The target was interleukin-3 from Pecora: MSSLSILHLLLLLLALHAPQAKGLPVVTSRTPYSMLMKEIMDDLKKITPSPEGSLNSDEKNFLTKESLLQANLKVFMTFATDTFGSDSKIMKNLKEFQPVLPTATPTEDPIFIENKNLGDFRMKLEEYLVIIRNYLKSKNIWFS

The starting design was a 63-residue minibinder: SLSLAERERILREVLRRLRIDEDPDIVEEALDRLRAGVPEAELARFVQDYYRVSAARRAADAQ

Predicted starting complex, target first:
């Protein structure tokens, strides 16, 4: 038996054994945004990376604009629907971010994604997800 | 009485055993809560809630 501290043993017992009703998860909580993002990132890793591989400063600037966060999300959702289907896990996970992003009326066109270019989609969405993570952390809702 | 460094090592090992250490945001948040002095029962509940949702979603994906 390994030498465990009482703290270590207590954390393991509380994390693993407190109410695991018959092996079924208790689905009373909303999925954390960090988990939704990780799942999207894992799905994106299945896509062959673009060999050209980087965003220019204009593209990064468009992704960062708070007034465009909702409009950019819709662009990614439209691409995901057309490519993976409206019932895909990636589309369902992206949709969960809609209610928590700003509803400001955009004064500019949203990010452009080259048609049917999965590598472009992956690259831009990976950067966008970091940006909305930082936005949601600044609003204290990332772990709510 | 355990040092903070030893508590962090134990927390990282718990997250690894639960297979949720691959989410760097949950690792960072759990460590931040430990460093802020959040009671161990509260920290355990935070980890447990995350684990339960993660396990449910992994099970759904396997089907």
């Amino acid at each position: 038996m390994s030498s465990l501290s009482i703290l270590h043993l207590l954390l393991l017992l509380l994390a693993l054994h407190a109410p695991q009703a018959k092996g079924l998860p208790v689905v009373t909580s909303r999925t954390p945004y960090s988990m939704l993002m990780k799942e999207i990132m894992d799905d994106l890793k299945k896509i062959t990376p673009s060999p050209e591989g980087s965003l220019n400063s204009d593209e990064k600037n468009f992704l960062t604009k708070e007034s465009l966060l909702q409009a950019n999300l819709k662009v990614f959702m439209t691409f995901a629907t057309d490519t993976f289907g409206s019932d895909s896990k990636i589309m369902k996970n992206l949709k969960e971010f809609q209610p928590v992003l700003p509803t400001a009326t955009p004064t500019e066109d949203p990010i452009f994604i080259e048609n049917k270019n999965l590598g472009d989609f992956r690259m831009k969405l990976e950067e966008y997800l970091v940006i909305i993570r930082n936005y949601l952390k600044s609003k204290n809702i990332w772990f709510s | 009485s355990l040092s903070l460094a030893e508590r962090e090592r134990i927390l990282r090992e718990v997250l690894r055993r639960l297979r949720i250490d691959e989410d760097p945001d949950i690792v960072e948040e759990a460590l931040d809560r430990l460093r802020a002095g959040v009671p161990e029962a509260e920290l355990a509940r935070f980890v447990q809630d995350y684990y339960r949702v993660s396990a449910a979603r992994r099970a759904a994906d396997a089907q």

The binder's second helix faced target Arg133, Trp142 and Phe143. Its third helix crossed target Thr31, Pro32 and Met35 and reached a polar patch formed by Glu39, Lys89 and Asn93. Every structure and every verdict on binding here came from a computed interface, not a measurement.

## Positions 25 and 28

With aspartate 25 changed to arginine and glutamate 28 to isoleucine, the candidate's predicted affinity was far lower than the starting design's. Both acids had formed salt bridges with target Arg133, and the candidate could not be placed reliably. Removing them and facing arginine with arginine probably spoiled the charge match, though the two effects could not be separated.

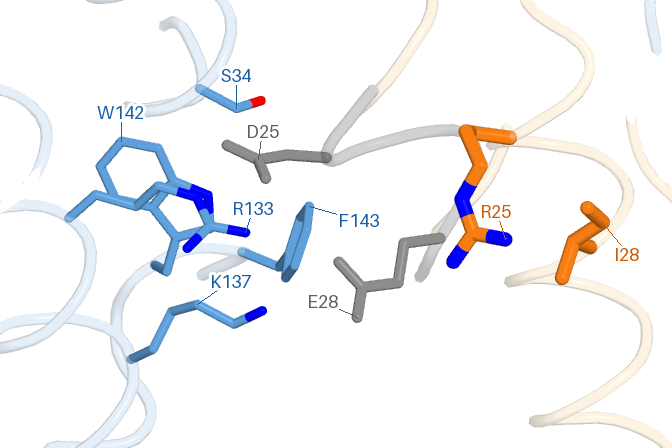
Aspartate 25 to arginine and glutamate 28 to isoleucine, overlaid on the earlier pose, with old side chains gray, new ones orange and target residues, including Arg133, blue. In every panel, a dashed line is a polar contact in that particular model; some don't hold up in repeat predictions, and the text doesn't count them.

## Position 56

After alanine 56 was changed to serine, the binder was predicted to hold on about as tightly as before. The alanine had made no steady contact and the serine only grazed target Val27, suggesting a peripheral position. The starting design stayed.

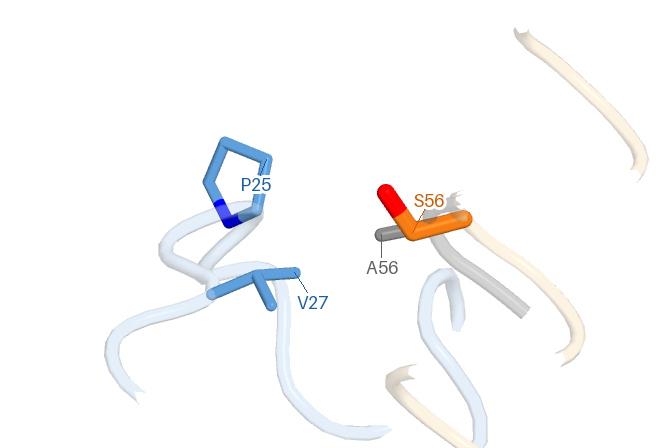
Alanine 56 to serine, near target Pro25 and Val27.

## Position 50

Changing tyrosine 50 to glutamate was expected to leave a weaker binder. The ring had rested on target Pro32 and Met35, whereas the glutamate paired with target Arg30 and touched Phe143. The new salt bridge apparently did not repay the lost nonpolar packing, and tyrosine stayed.

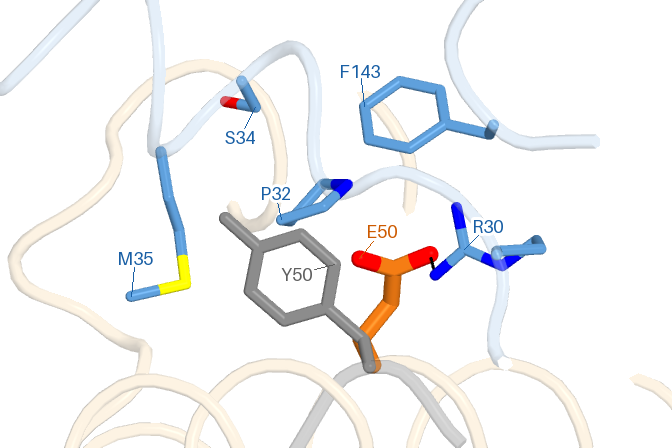
Tyrosine 50 to glutamate, with target Arg30, Pro32, Met35 and Phe143.

## Positions 22 and 54

Introduced together, glutamate 22 to arginine and serine 54 to alanine were a predicted improvement. Before and after, binder residue 22 brushed target Lys38 and residue 54 lay against target Met35, so the contacts did not explain the gain. Alanine suits both a helix and a methionine neighbour, but neither change could be credited alone. Both were carried forward.

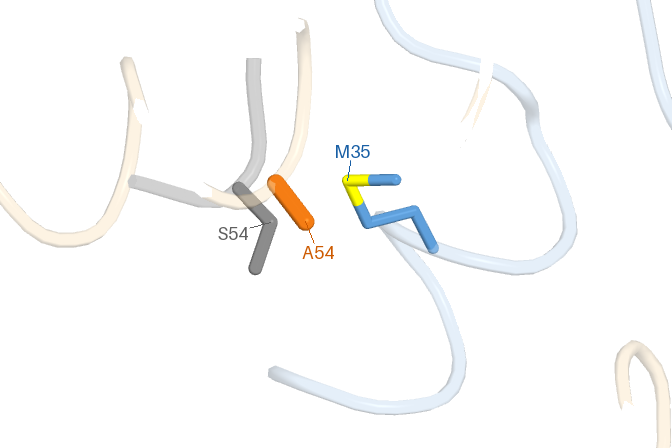
Serine 54 to alanine, beside target Met35.

## Position 29

Modelling suggested that changing glutamate 29 to isoleucine greatly loosened binding relative to the best design so far. The glutamate had lain against target Phe143, and no trustworthy complex emerged without it. A branched hydrocarbon may have lacked the reach or the charge needed there.

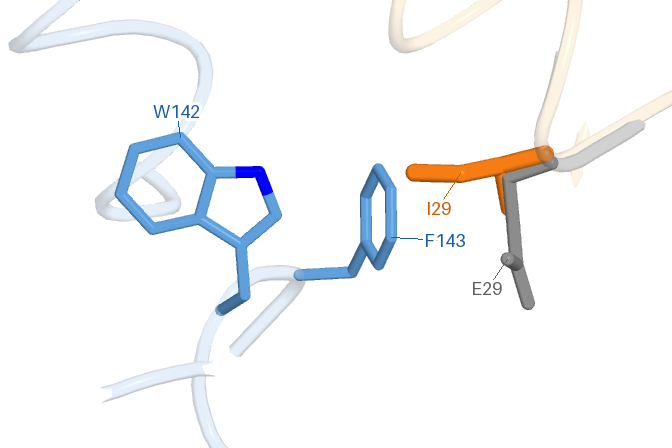
Glutamate 29 to isoleucine, overlaid on the earlier pose by target Trp142 and Phe143.

## Position 24

With proline 24 changed to glutamate, predicted affinity was higher, and this became the best design so far. The proline had skimmed target Lys38, while the glutamate found no steady partner. The binder shifted, so that its Asp23 gained a hydrogen bond to target Ser34 and its Phe46 left target Phe143. The benefit was probably indirect, perhaps from freeing the backbone at the start of the second helix.

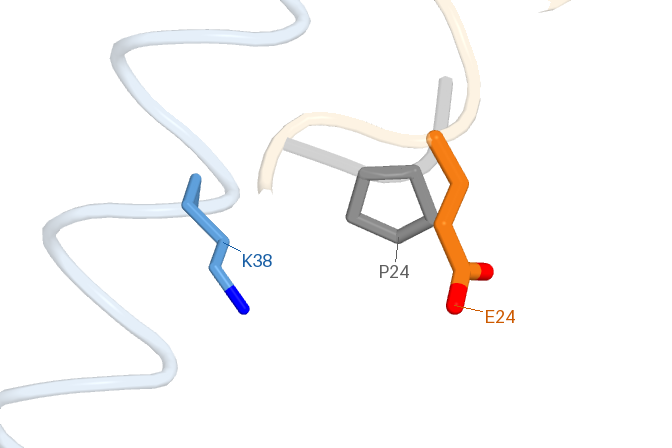
Proline 24 to glutamate, near target Lys38.

## Position 29 again

After glutamate 29 was changed to lysine, the binder was predicted to hold on far more loosely. Its placement, including the contact with target Phe143, became uncertain. Lysine offers a long, flexible chain, so reach alone seemed insufficient, and negative charge may have mattered.

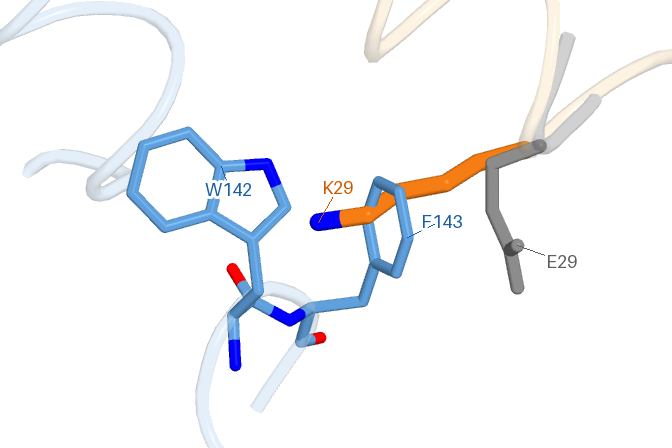
Glutamate 29 to lysine, overlaid on the earlier pose by target Trp142 and Phe143.

## Position 57

Changing arginine 57 to alanine was expected to leave a much weaker binder. From the third helix, the arginine had hydrogen-bonded to target Thr31 and Asn93 and formed a salt bridge with Glu39. A methyl group can do none of this, which probably explained why the candidate found no convincing position.

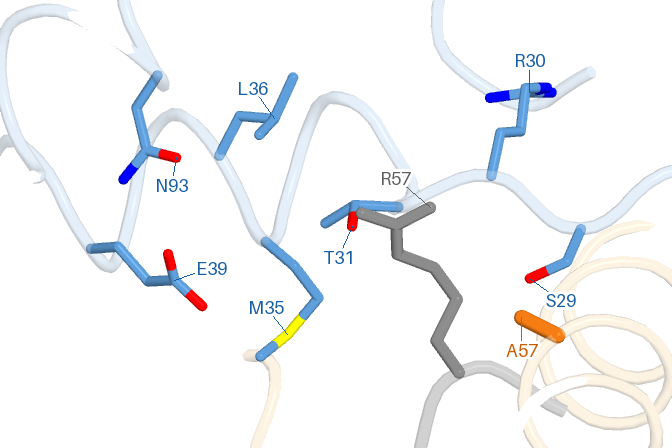
Arginine 57 to alanine, with target Thr31, Glu39 and Asn93.

## Positions 29 and 52

Together, glutamate 29 to methionine and arginine 52 to leucine were a large predicted setback. The original residues had touched target Phe143 and Pro19, respectively, and the new complex was too uncertain to read. This fitted a preference for an acid at binder position 29, although losing Arg52 may have contributed.

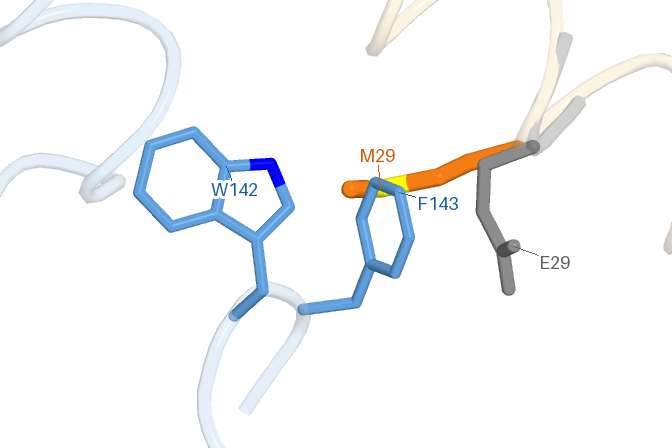
Glutamate 29 to methionine, overlaid on the earlier pose by target Trp142 and Phe143.

## Positions 15 and 54

The modelled complex suggested that leucine 15 to alanine with alanine 54 to methionine greatly loosened binding. Binder residue 54 still met target Met35, but the pose moved and binder Asp23 lost its hydrogen bond to target Ser34. The methionine may have been too bulky. Alternatively, Leu15, which had no steady target contact, may have supported the binder's fold.

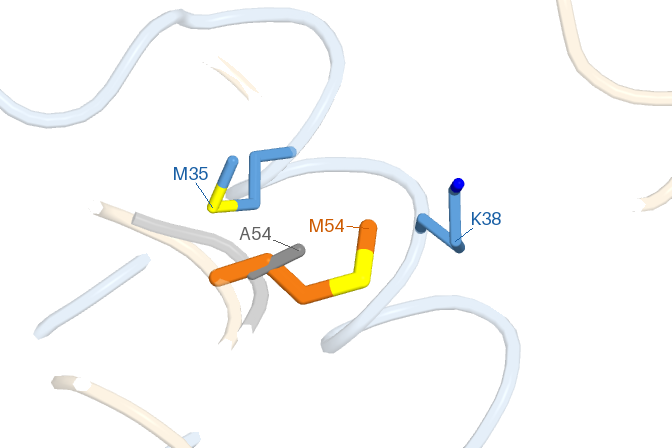
Alanine 54 to methionine, with target Met35 and Lys38.

## Position 10

With isoleucine 10 changed to serine, predicted affinity was far lower. The isoleucine, in the first helix, had nestled against target Leu4, and the candidate had no dependable pose. A small polar side chain presumably gave up that hydrophobic contact and may also have destabilized the helix.

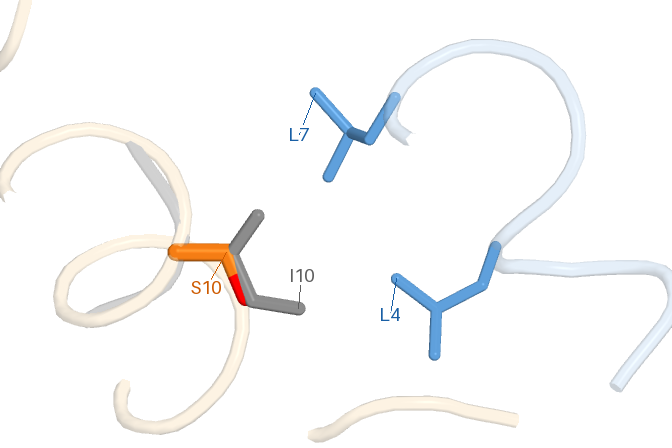
Isoleucine 10 to serine, overlaid on the earlier pose by target Leu4 and Leu7.

## Position 22

After arginine 22 was changed to leucine, the binder was predicted to grip much more loosely. In the best design so far, this loop arginine formed a salt bridge with target Asp42, despite the like charge of target Lys38 nearby. Leucine merely brushed Lys38 and the binder shifted, suggesting that the bridge had helped position the loop.

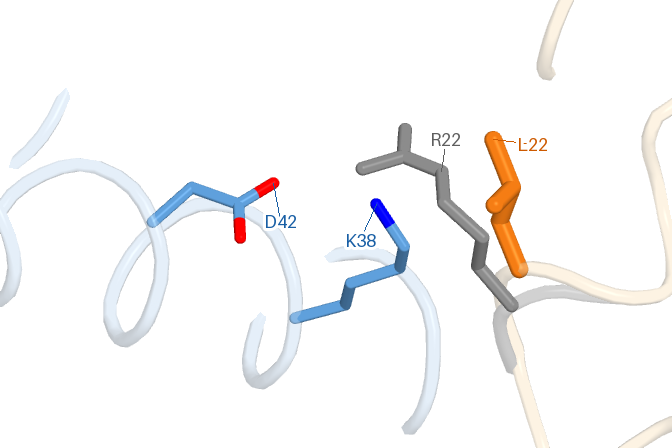
Arginine 22 to leucine, with target Lys38 and Asp42.

## Position 23

Changing aspartate 23 to glutamine was expected to make a far weaker binder. The loop aspartate had sat against target Ser34 and hydrogen-bonded to it, whereas the candidate could not be positioned with confidence. Glutamine can form hydrogen bonds too, so the aspartate's shorter length or its charge probably mattered.

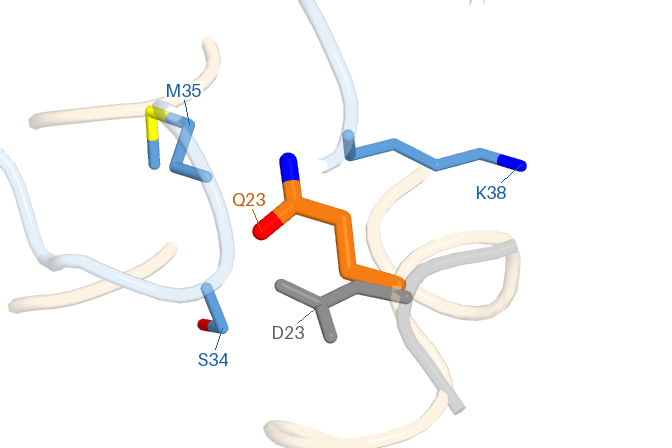
Aspartate 23 to glutamine, overlaid on the earlier pose by target Ser34, Met35 and Lys38.

## Positions 50 and 51

Tyrosine 50 to valine with tyrosine 51 to asparagine was a major setback for predicted binding. Valine scarcely reached target Pro32 and Met35, while binder residue 51 remained at the fringe of target His17. Lost packing at position 50 would echo the glutamate result there, but the pair did not isolate it.

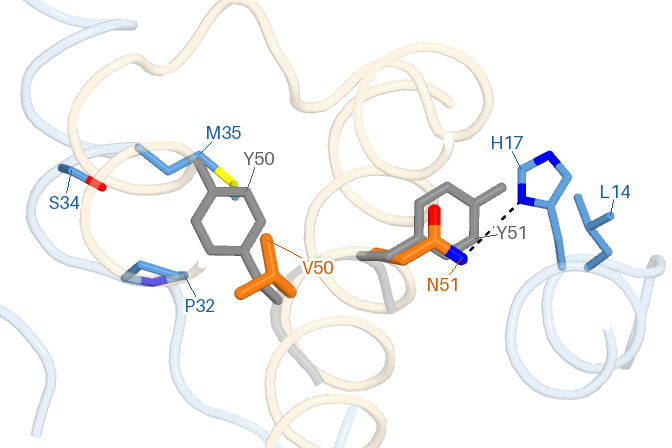
Tyrosine 50 to valine and tyrosine 51 to asparagine, with target His17, Pro32 and Met35.

## Positions 25 and 61

Modelling suggested that aspartate 25 to threonine with aspartate 61 to tyrosine sharply loosened binding. The acids had paired with target Arg133 and Lys89, respectively, and no reliable arrangement emerged without them. Neither replacement can form a salt bridge, and either loss could have been responsible.

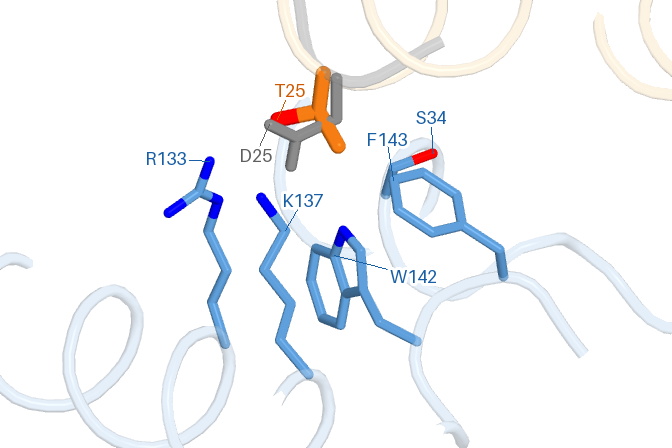
Aspartate 25 to threonine, overlaid on the earlier pose by target Arg133, Trp142 and Phe143.

## Position 26

With isoleucine 26 changed to phenylalanine, predicted affinity was higher, and the change was kept. The isoleucine had leaned on target Phe143, yet the new ring only grazed it and Ser34. The gain may have arisen nearby. Binder Asp23 added a hydrogen bond to the backbone of target Met35, and binder Asp25 traded its contacts with target Trp142 and Phe143 for a salt bridge to Lys137.

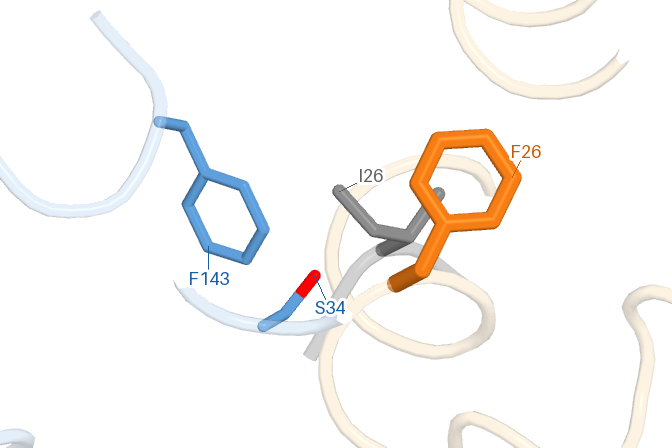
Isoleucine 26 to phenylalanine, with target Ser34 and Phe143.

## Position 53

After valine 53 was changed to leucine, the binder was predicted to hold on far more loosely. Both side chains contacted target Thr31, Pro32 and Met35, but binder Asp23 lost its bond to the Met35 backbone. The larger residue may have disturbed a close fit, though the contacts hardly explained so large a drop.

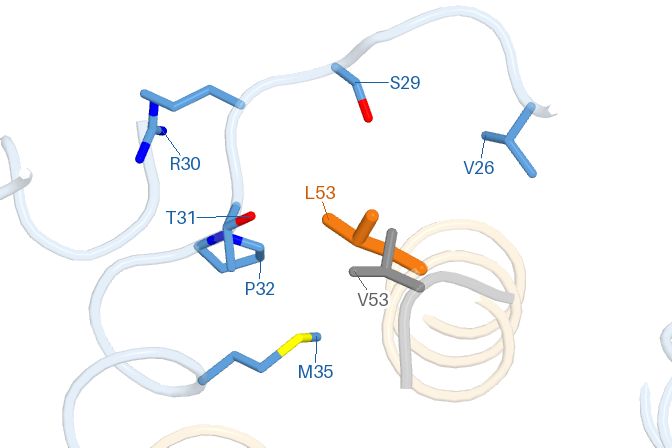
Valine 53 to leucine, with target Thr31, Pro32 and Met35.

## The resulting design

The overall best combined glutamate 22 to arginine, proline 24 to glutamate, isoleucine 26 to phenylalanine and serine 54 to alanine. Its interface was modelled with confidence, and it was predicted to bind far better than the start.

Its sequence was: SLSLAERERILREVLRRLRIDRDEDFVEEALDRLRAGVPEAELARFVQDYYRVAAARRAADAQ

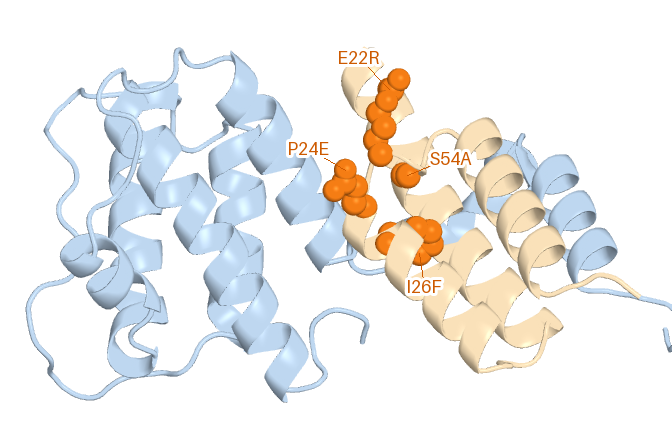
The final complex, with the target pale blue, the binder pale orange and the changed side chains as orange spheres.

The predictions favored a closely fitted cover for target Pro32 and Met35, made of an aromatic residue at binder position 50, a compact valine at 53 and a small residue at 54. Around it they favored matched polar partners: binder Arg57 for target Thr31, Glu39 and Asn93, binder Asp23 for target Ser34 and the Met35 backbone, and binder Glu29 beside target Phe143. Binder Asp25 paired with target Arg133 and Lys137, and binder Asp61 with target Lys89, though neither acid was changed alone.

Toward the margins of the interface, the preferred binder had Ile10, Arg22, Glu24 and Phe26. The predictions argued against removing or reversing these interface charges, giving up the ring at position 50, or adding bulk over target Met35.